Engineer: The target is a ubiquitin-like domain-containing protein from Mesangiospermae: MRKRLMQAMYIRVKRNKTTYFIQCDPTETTLSIKQKLHSLVDQPPGNQQLILLATTEVVLDDSKTLADQKVENDAVVALTLRKGFVLL

The starting nanobody, numbered sequentially along its chain, is: EVQLLESGGGEVQPGGSLRLSCAASGFTVGNNILSWYRQAPGKQREWVSTIFPLGNTVYAESVKGRFTISRDNAKNTLYLQMSSLRAEDTAVYYCAKSKLPILIVDDEKDLYWGQGTLVTVKP

Co-folded model of the target and the binder:
Amino acid sequence: MRKRLMQAMYIRVKRNKTTYFIQCDPTETTLSIKQKLHSLVDQPPGNQQLILLATTEVVLDDSKTLADQKVENDAVVALTLRKGFVLL
Amino acid sequence: EVQLLESGGGEVQPGGSLRLSCAASGFTVGNNILSWYRQAPGKQREWVSTIFPLGNTVYAESVKGRFTISRDNAKNTLYLQMSSLRAEDTAVYYCAKSKLPILIVDDEKDLYWGQGTLVTVKP
Repeated sequence: MRKRLMQAMYIRVKRNKTTYFIQCDPTETTLSIKQKLHSLVDQPPGNQQLILLATTEVVLDDSKTLADQKVENDAVVALTLRKGFVLL
Repeated sequence: EVQLLESGGGEVQPGGSLRLSCAASGFTVGNNILSWYRQAPGKQREWVSTIFPLGNTVYAESVKGRFTISRDNAKNTLYLQMSSLRAEDTAVYYCAKSKLPILIVDDEKDLYWGQGTLVTVKP
């Protein structure tokens, strides 16, 4: 059994002029991050889009980990919301 | 009851150092998101630094490399070690605890606040 030291990280989720600092694990999925944001923005993950703001803009995939998508510590991630749309 | 008591402020020369302390009660510092904020005369309160429950830290760009946030879980105390102080660092420094499992930097209503400690860097 391989023992691996996990390094905790944080990301800066930005929406409008608000910054959310979210402690997370590199092995968490994008969906897990959206779930942490659900009650704070009053929108389910399905209405959220997270965009990594690196040298290029990359829309983060709900099923992939932060590490798989090269989201590093202190990364800036934009949050956009689908207003007025409710999934049934 | 959540209480936060800052101390360690004072006057210092440019380039000097100070260590601020924040004695916490009503919660365990190691299990919480804790931050330092500061308010210079005539300005809005600004975020300075945060330590997360798992120990990772983050700093405002203006203080990165000069300030170090830390904690002592045995003493239930948060610290801010300040070095290479500049005149623009003059402010009242506040310890803050997030009411939420994340930090919303500019949302003062979701934080518990201390009373503040004054740091003056002489011109």

Analyst: All the structures and binding outcomes here are computed predictions, not measurements.

Engineer: The first mutant is G55A/V58Y/I102D. In the binder's CDR2, G55 grazes target Q23 and V58 rests on target Y10 and F21. In CDR3, I102 lies against target Y20, I22 and L40. If built, would this beat the starting sequence at binding?

Analyst: Probably not; it is predicted to fall far short, with no reliable pose. Aspartate may be costly in a hydrophobic patch, and tyrosine may crowd position 58. The start remains the parent sequence.

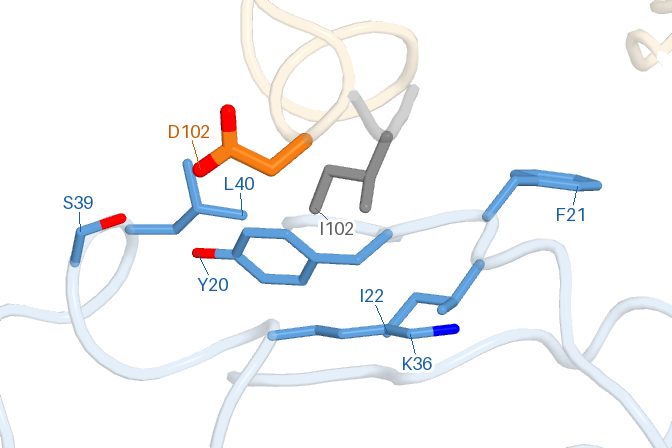
I102D laid onto the parent's pose near target Y20, I22 and L40, with the old side chain gray, the new one orange and target residues blue. Each close-up shows one of several predicted models, with close polar atoms joined by dashes; the text goes by what most predictions agree on, which may be fewer bonds.

Engineer: Binder N56 touches target A8 and hydrogen-bonds to the M9 backbone. Binder V105 pairs backbones with target T19 and contacts T19 and F21. Is N56P/V105R favourable or unfavourable for binding?

Analyst: Favourable in the prediction, so it becomes the parent sequence. P56 trades the hydrogen bond for packing against target A8 and M9. R105 keeps the backbone pairing and F21 contact, but brings its positive charge near target R12. Proline may steady the loop enough to outweigh that repulsion, though neither change is tested alone.

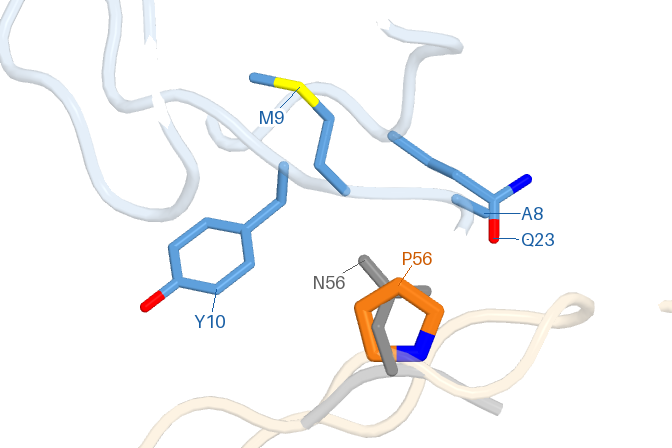
N56P beside target A8, M9 and Y10.

Engineer: P56V/D106N/D107G replaces that proline on target A8 and M9, plus two CDR3 aspartates with no lasting target contact. Does the target get a stronger partner?

Analyst: No, a much weaker one is predicted, and no dependable complex forms. Losing a proline and adding a glycine could loosen both loops.

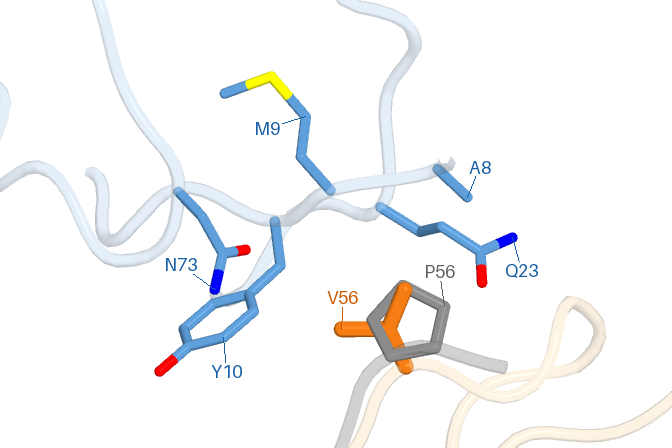
P56V with target A8, M9, Y10 and Q23.

Engineer: Binder P53 only brushes target Q23, P56 sits on A8 and M9, and R105 meets T19 and F21 near R12. What does P53E/P56V/R105V do to binding?

Analyst: It weakens predicted binding. V56 reaches target Y10 and Q23 as well, E53 still only brushes Q23, and V105 removes one repulsion, although binder K64 now approaches target R12. The contacts don't clearly explain the loss; the two prolines may help shape CDR2.

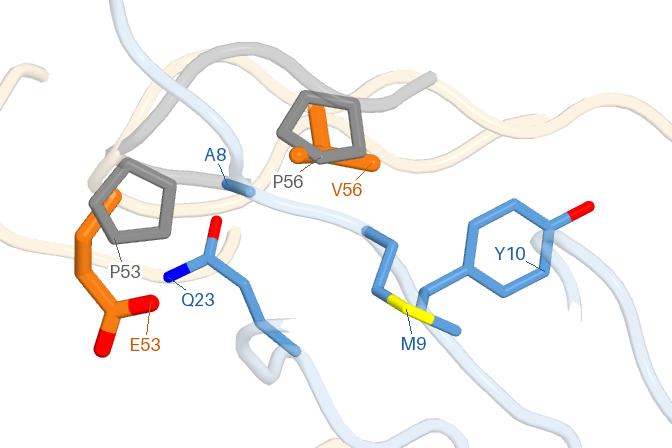
P56V and P53E near target A8, M9, Y10 and Q23.

Engineer: Binder T57 skims target Y10, and binder I104 leans on target Y20. Does T57E/I104Y compromise recognition?

Analyst: Yes, modelled recognition suffers badly, and the binder has no convincing placement. Tyrosine may be too large beside target Y20, but the new CDR2 charge could also contribute.

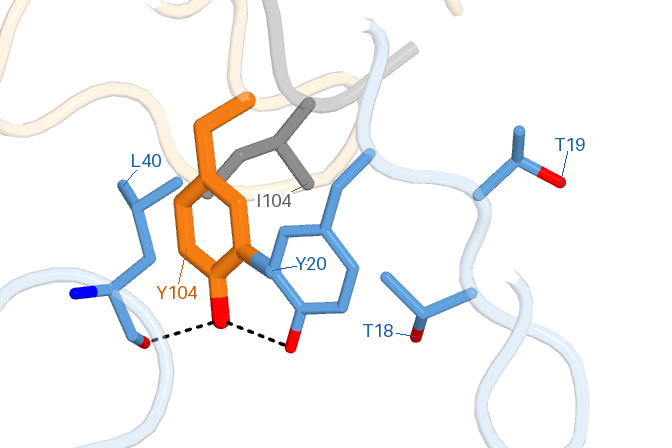
I104Y beside target T19, Y20 and L40.

Engineer: Binder F52 covers target Y10, F21, I22 and Q23, with G55 at the edge of Q23. Binder L103 meets target F21 through both packing and a backbone hydrogen bond. Would F52Y/G55T/L103P tend to improve or spoil binding?

Analyst: It is expected to spoil it severely, leaving no trustworthy pose. Proline lacks an amide hydrogen and suits strands poorly, so it plausibly disrupts pairing with the target strand. The other changes may add to the damage.

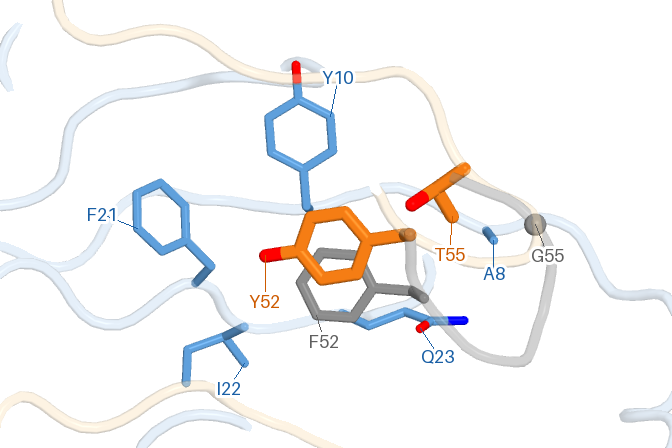
F52Y and G55T near target Y10, F21 and Q23.

Engineer: Binder L54 contacts target A8 and Q23, and its backbone hydrogen-bonds to Q23, which P53 hardly reaches. Would a P53Q/L54G mutant outdo the parent sequence?

Analyst: Probably not; its computed binding is far poorer. Q53 gains hydrogen bonds to target Q23, but G54 keeps only a faint touch on A8, and binder I102 loses target Y20. The new polar bonds apparently cannot replace the lost packing.

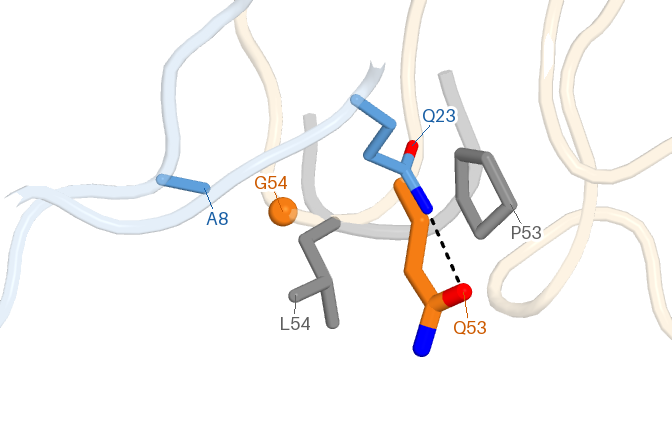
L54G and P53Q with target A8 and Q23.

Engineer: In CDR3, I104 touches target Y20, R105 lies along target T19 and F21 near R12, and D110 has no stable contact. Is I104V/R105V/D110Y favourable or unfavourable?

Analyst: Strongly favourable by prediction, and this is now the parent sequence. V104 contacts target Y20 and L40, and Y110 also reaches L40. V105 keeps the backbone bond, restores packing against target T19 and drops the charge near R12. Better hydrophobic coverage with less repulsion is a likely reason, though no single change can take the credit.

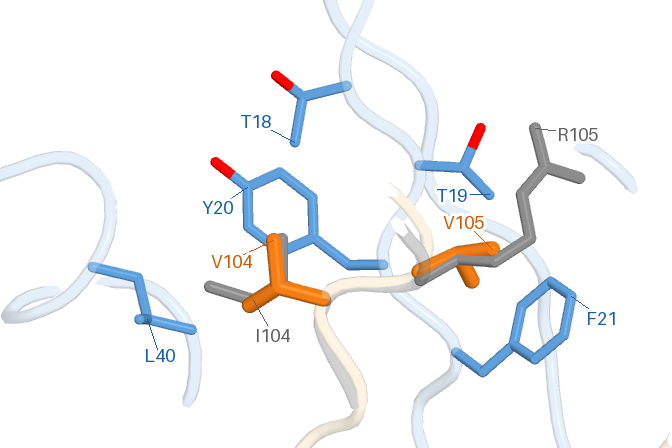
I104V and R105V against target T19, Y20, F21 and L40.

Engineer: Binder F52 now sits over target Y10, F21 and Q23, and V105 over T19 and F21. What does F52Y/V105F do to binding?

Analyst: It greatly weakens modelled binding, with no well-defined pose. Both positions border target F21, where an added hydroxyl or a bulky ring may not fit.

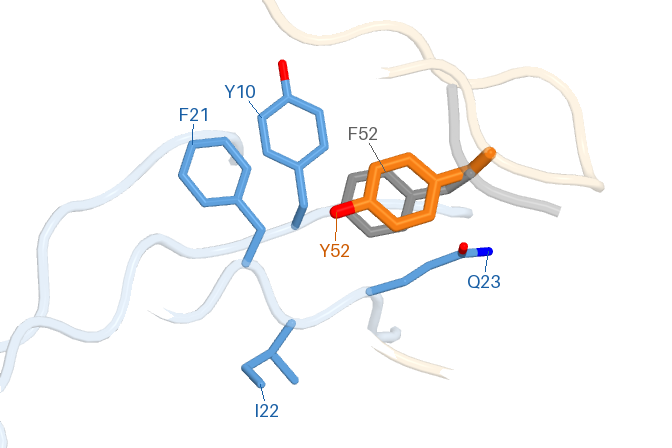
F52Y among target Y10, F21, I22 and Q23.

Engineer: Binder P56 contacts target A8 and M9, L103 pairs with target F21, and Y110 touches target L40. Does P56Q/L103F/Y110R make a stronger partner?

Analyst: No, a far weaker one in the prediction. Q56 hydrogen-bonds to the target A8 backbone and contacts A8 and Y10. F103 and R110 keep their predecessors' partners, while binder V105 loses its packing against target T19. These modest shifts don't account for so large a drop.

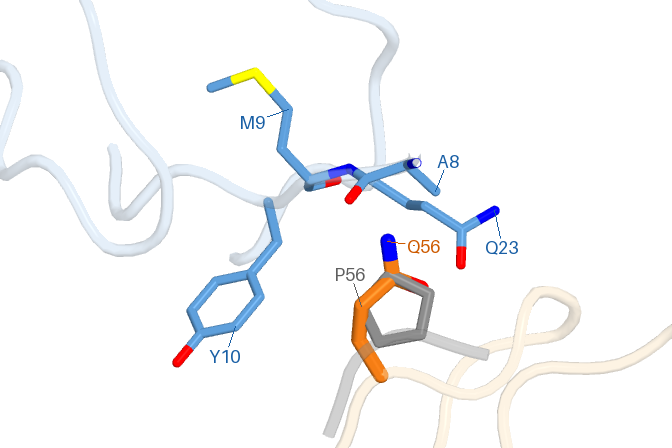
P56Q beside target A8, M9 and Y10.

Engineer: Binder L54 holds target A8 and Q23, G55 grazes Q23, and L103 lies along F21. Does L54F/G55P/L103F compromise recognition?

Analyst: Yes, heavily, as computed; no credible complex emerges. Proline may forbid a backbone turn that glycine allows, or the rings may be too bulky for the leucine sites.

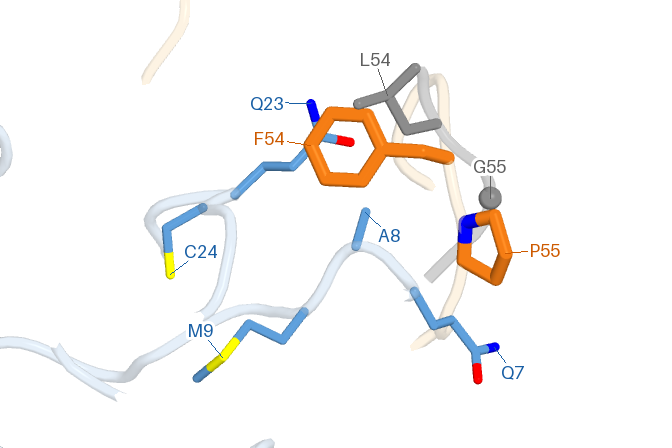
L54F and G55P laid onto the parent's pose near target A8, M9 and Q23.

Engineer: L103I/V105Q alters the binder residues that pair backbones with target F21 and T19. Does it tend to improve or spoil binding?

Analyst: It is predicted to spoil it badly, and the pose becomes uncertain. Both new residues can still make backbone bonds in principle, so side-chain fit is the likelier problem: isoleucine branches earlier than leucine, and glutamine is longer than valine.

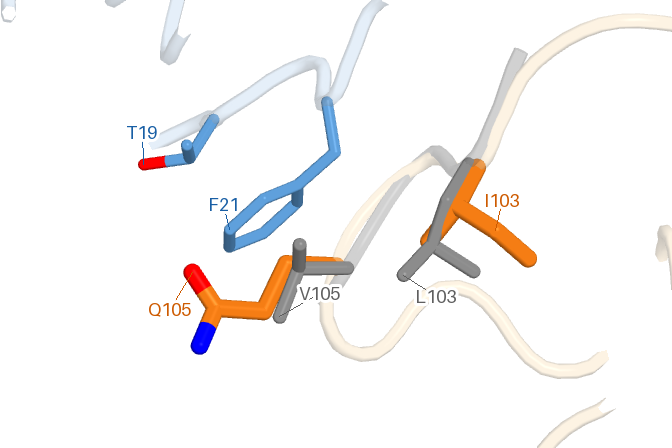
V105Q and L103I beside target T19 and F21.

Engineer: Binder V58 rests on target Y10 and F21, while P53 and Y59 skim target Q23 and R12, respectively. If built, would P53F/V58I/Y59F beat the parent sequence?

Analyst: Probably not; it is expected to trail by a wide margin. Yet F53 settles against target Q23, I58 keeps both aromatic partners, F59 still skims R12, and binder F52 adds target I22. The contacts leave this result unexplained.

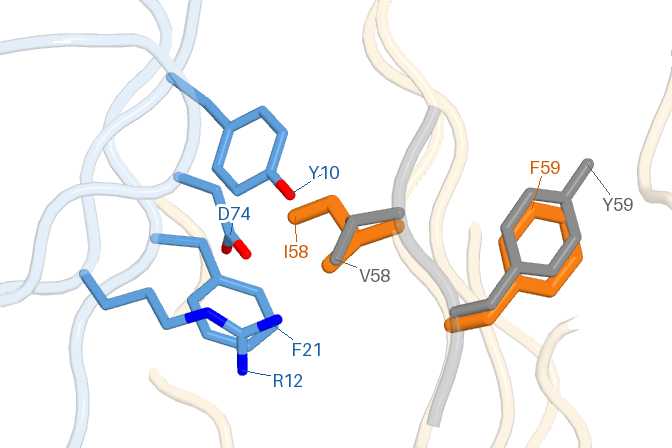
V58I and Y59F near target Y10, R12 and F21.

Engineer: P53Q/P56V replaces the binder prolines at the fringe of target Q23 and on target A8 and M9. Favourable or unfavourable?

Analyst: Unfavourable for predicted binding. Q53 scarcely reaches target Q23, while V56 adds Y10 and Q23 to its contacts. Again, removing both prolines gives more contacts but a poorer result, suggesting that loop shape matters.

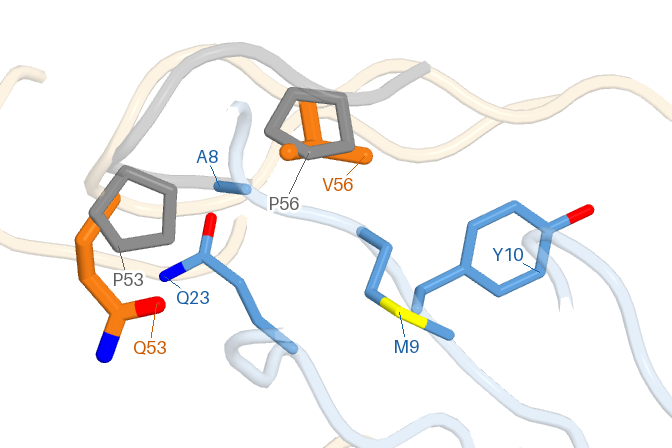
P56V and P53Q with target A8, M9, Y10 and Q23.

Engineer: Binder L34, in CDR1, has no persistent target contact, and V58 touches target Y10 and F21. Does L34M/V58A give the target a stronger partner?

Analyst: Yes, a stronger one is predicted, and it becomes the parent sequence. M34 stays off the interface and A58 keeps only target Y10. However, binder W47 now meets target R12, the Y59 backbone hydrogen-bonds to that arginine, and binder K64 forms a salt bridge with target D74. Alanine may let this flank settle closer, though an indirect effect of methionine is possible.

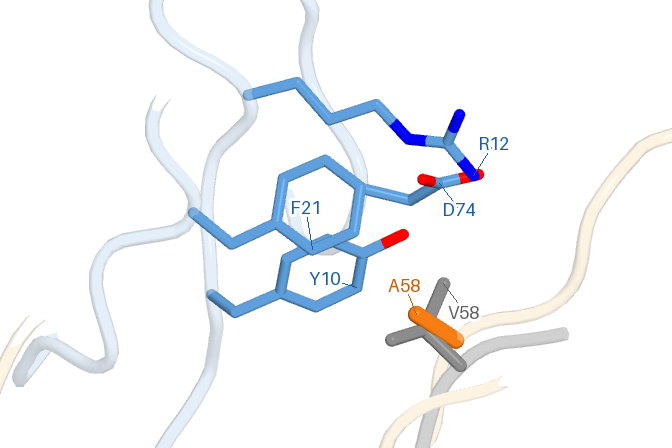
V58A with target Y10, R12, F21 and D74.

Engineer: Binder V104 contacts target Y20 and L40, while V105 contacts T19 and F21 and bonds to the T19 backbone. What does V104Y/V105Y do to binding?

Analyst: It sharply weakens computed binding. Both tyrosines keep the packing partners, and Y104 adds a hydrogen bond to the target L40 backbone, but the backbone pairing with T19 disappears. The rings may push CDR3 off the target strand.

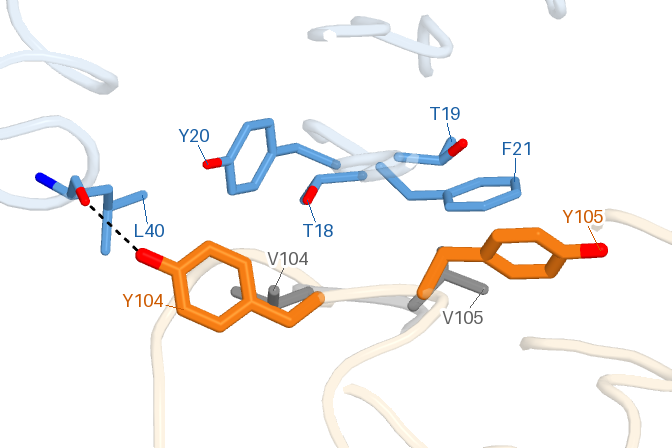
V104Y and V105Y along target T19, Y20, F21 and L40.

Engineer: Binder F52 spans target Y10, F21 and Q23, and L103 also grips F21. Does F52L/L103R compromise recognition?

Analyst: Yes, predicted recognition is far worse, with no reliable docking arrangement. Removing a ring and adding a charge probably disturbs the hydrophobic cluster around target F21.

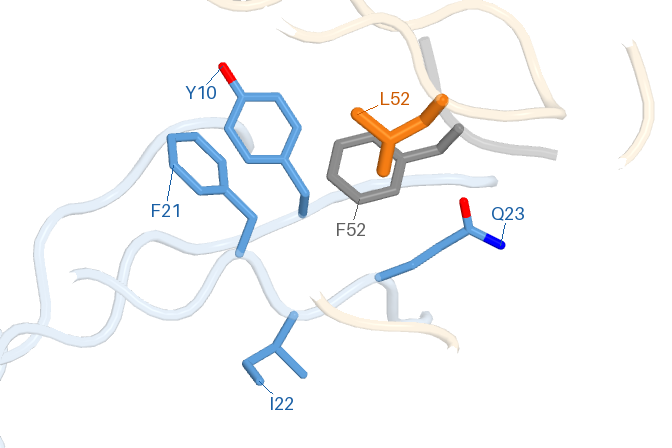
F52L near target Y10, F21, I22 and Q23.

Engineer: F52W/L54V changes that same phenylalanine and the binder leucine on target A8 and Q23. Would it tend to improve or spoil binding?

Analyst: It spoils modelled binding by a large margin. W52 retains target Y10, F21 and Q23, but V54 hardly reaches A8 or Q23 and loses the backbone hydrogen bond. Valine may be too short, and tryptophan may also displace the loop.

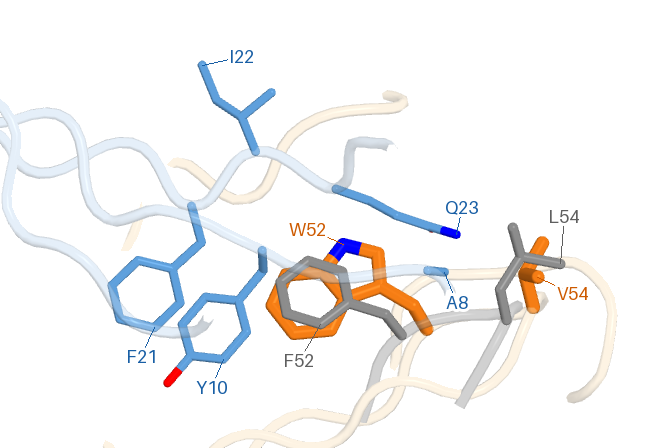
F52W and L54V beside target A8, Y10, F21 and Q23.

Engineer: Which sequence is best overall?

Analyst: The one carrying L34M/N56P/V58A/I104V/D110Y, with position 105 back at valine. It has a confidently modelled interface and is predicted to bind far better than the start: EVQLLESGGGEVQPGGSLRLSCAASGFTVGNNIMSWYRQAPGKQREWVSTIFPLGPTAYAESVKGRFTISRDNAKNTLYLQMSSLRAEDTAVYYCAKSKLPILVVDDEKYLYWGQGTLVTVKP

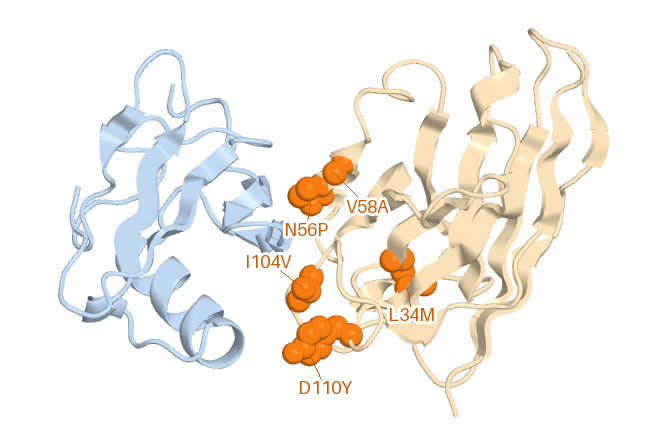
The whole final complex, with the target pale blue, the binder pale orange and side chains that differ from the start as orange spheres.

Engineer: What does this target want from a binder?

Analyst: The predictions favour a CDR3 that pairs with the target strand, through backbone bonds from binder L103 to target F21 and from V105 to T19. Aliphatic side chains suit this stretch: binder L100, I102 and V104 together cover target Y20, I22 and the helix residues K36 and L40, with leucine at 103 and compact valines at 104 and 105 faring best.

In CDR2, they favour phenylalanine at 52 over target Y10 and F21, leucine at 54 against A8 and Q23, and proline at 56 on A8 and M9, with P53 and G55 retained. A small residue at 58 accompanies extra contacts from binder W47, Y59 and K64 to target R12 and D74.

They disfavour aromatic rings at binder positions 103 to 105, charge at 102 or 103, proline in the paired strand, replacing F52 and shortening L54. Because the changes come in groups, each of these preferences is an inference from combinations.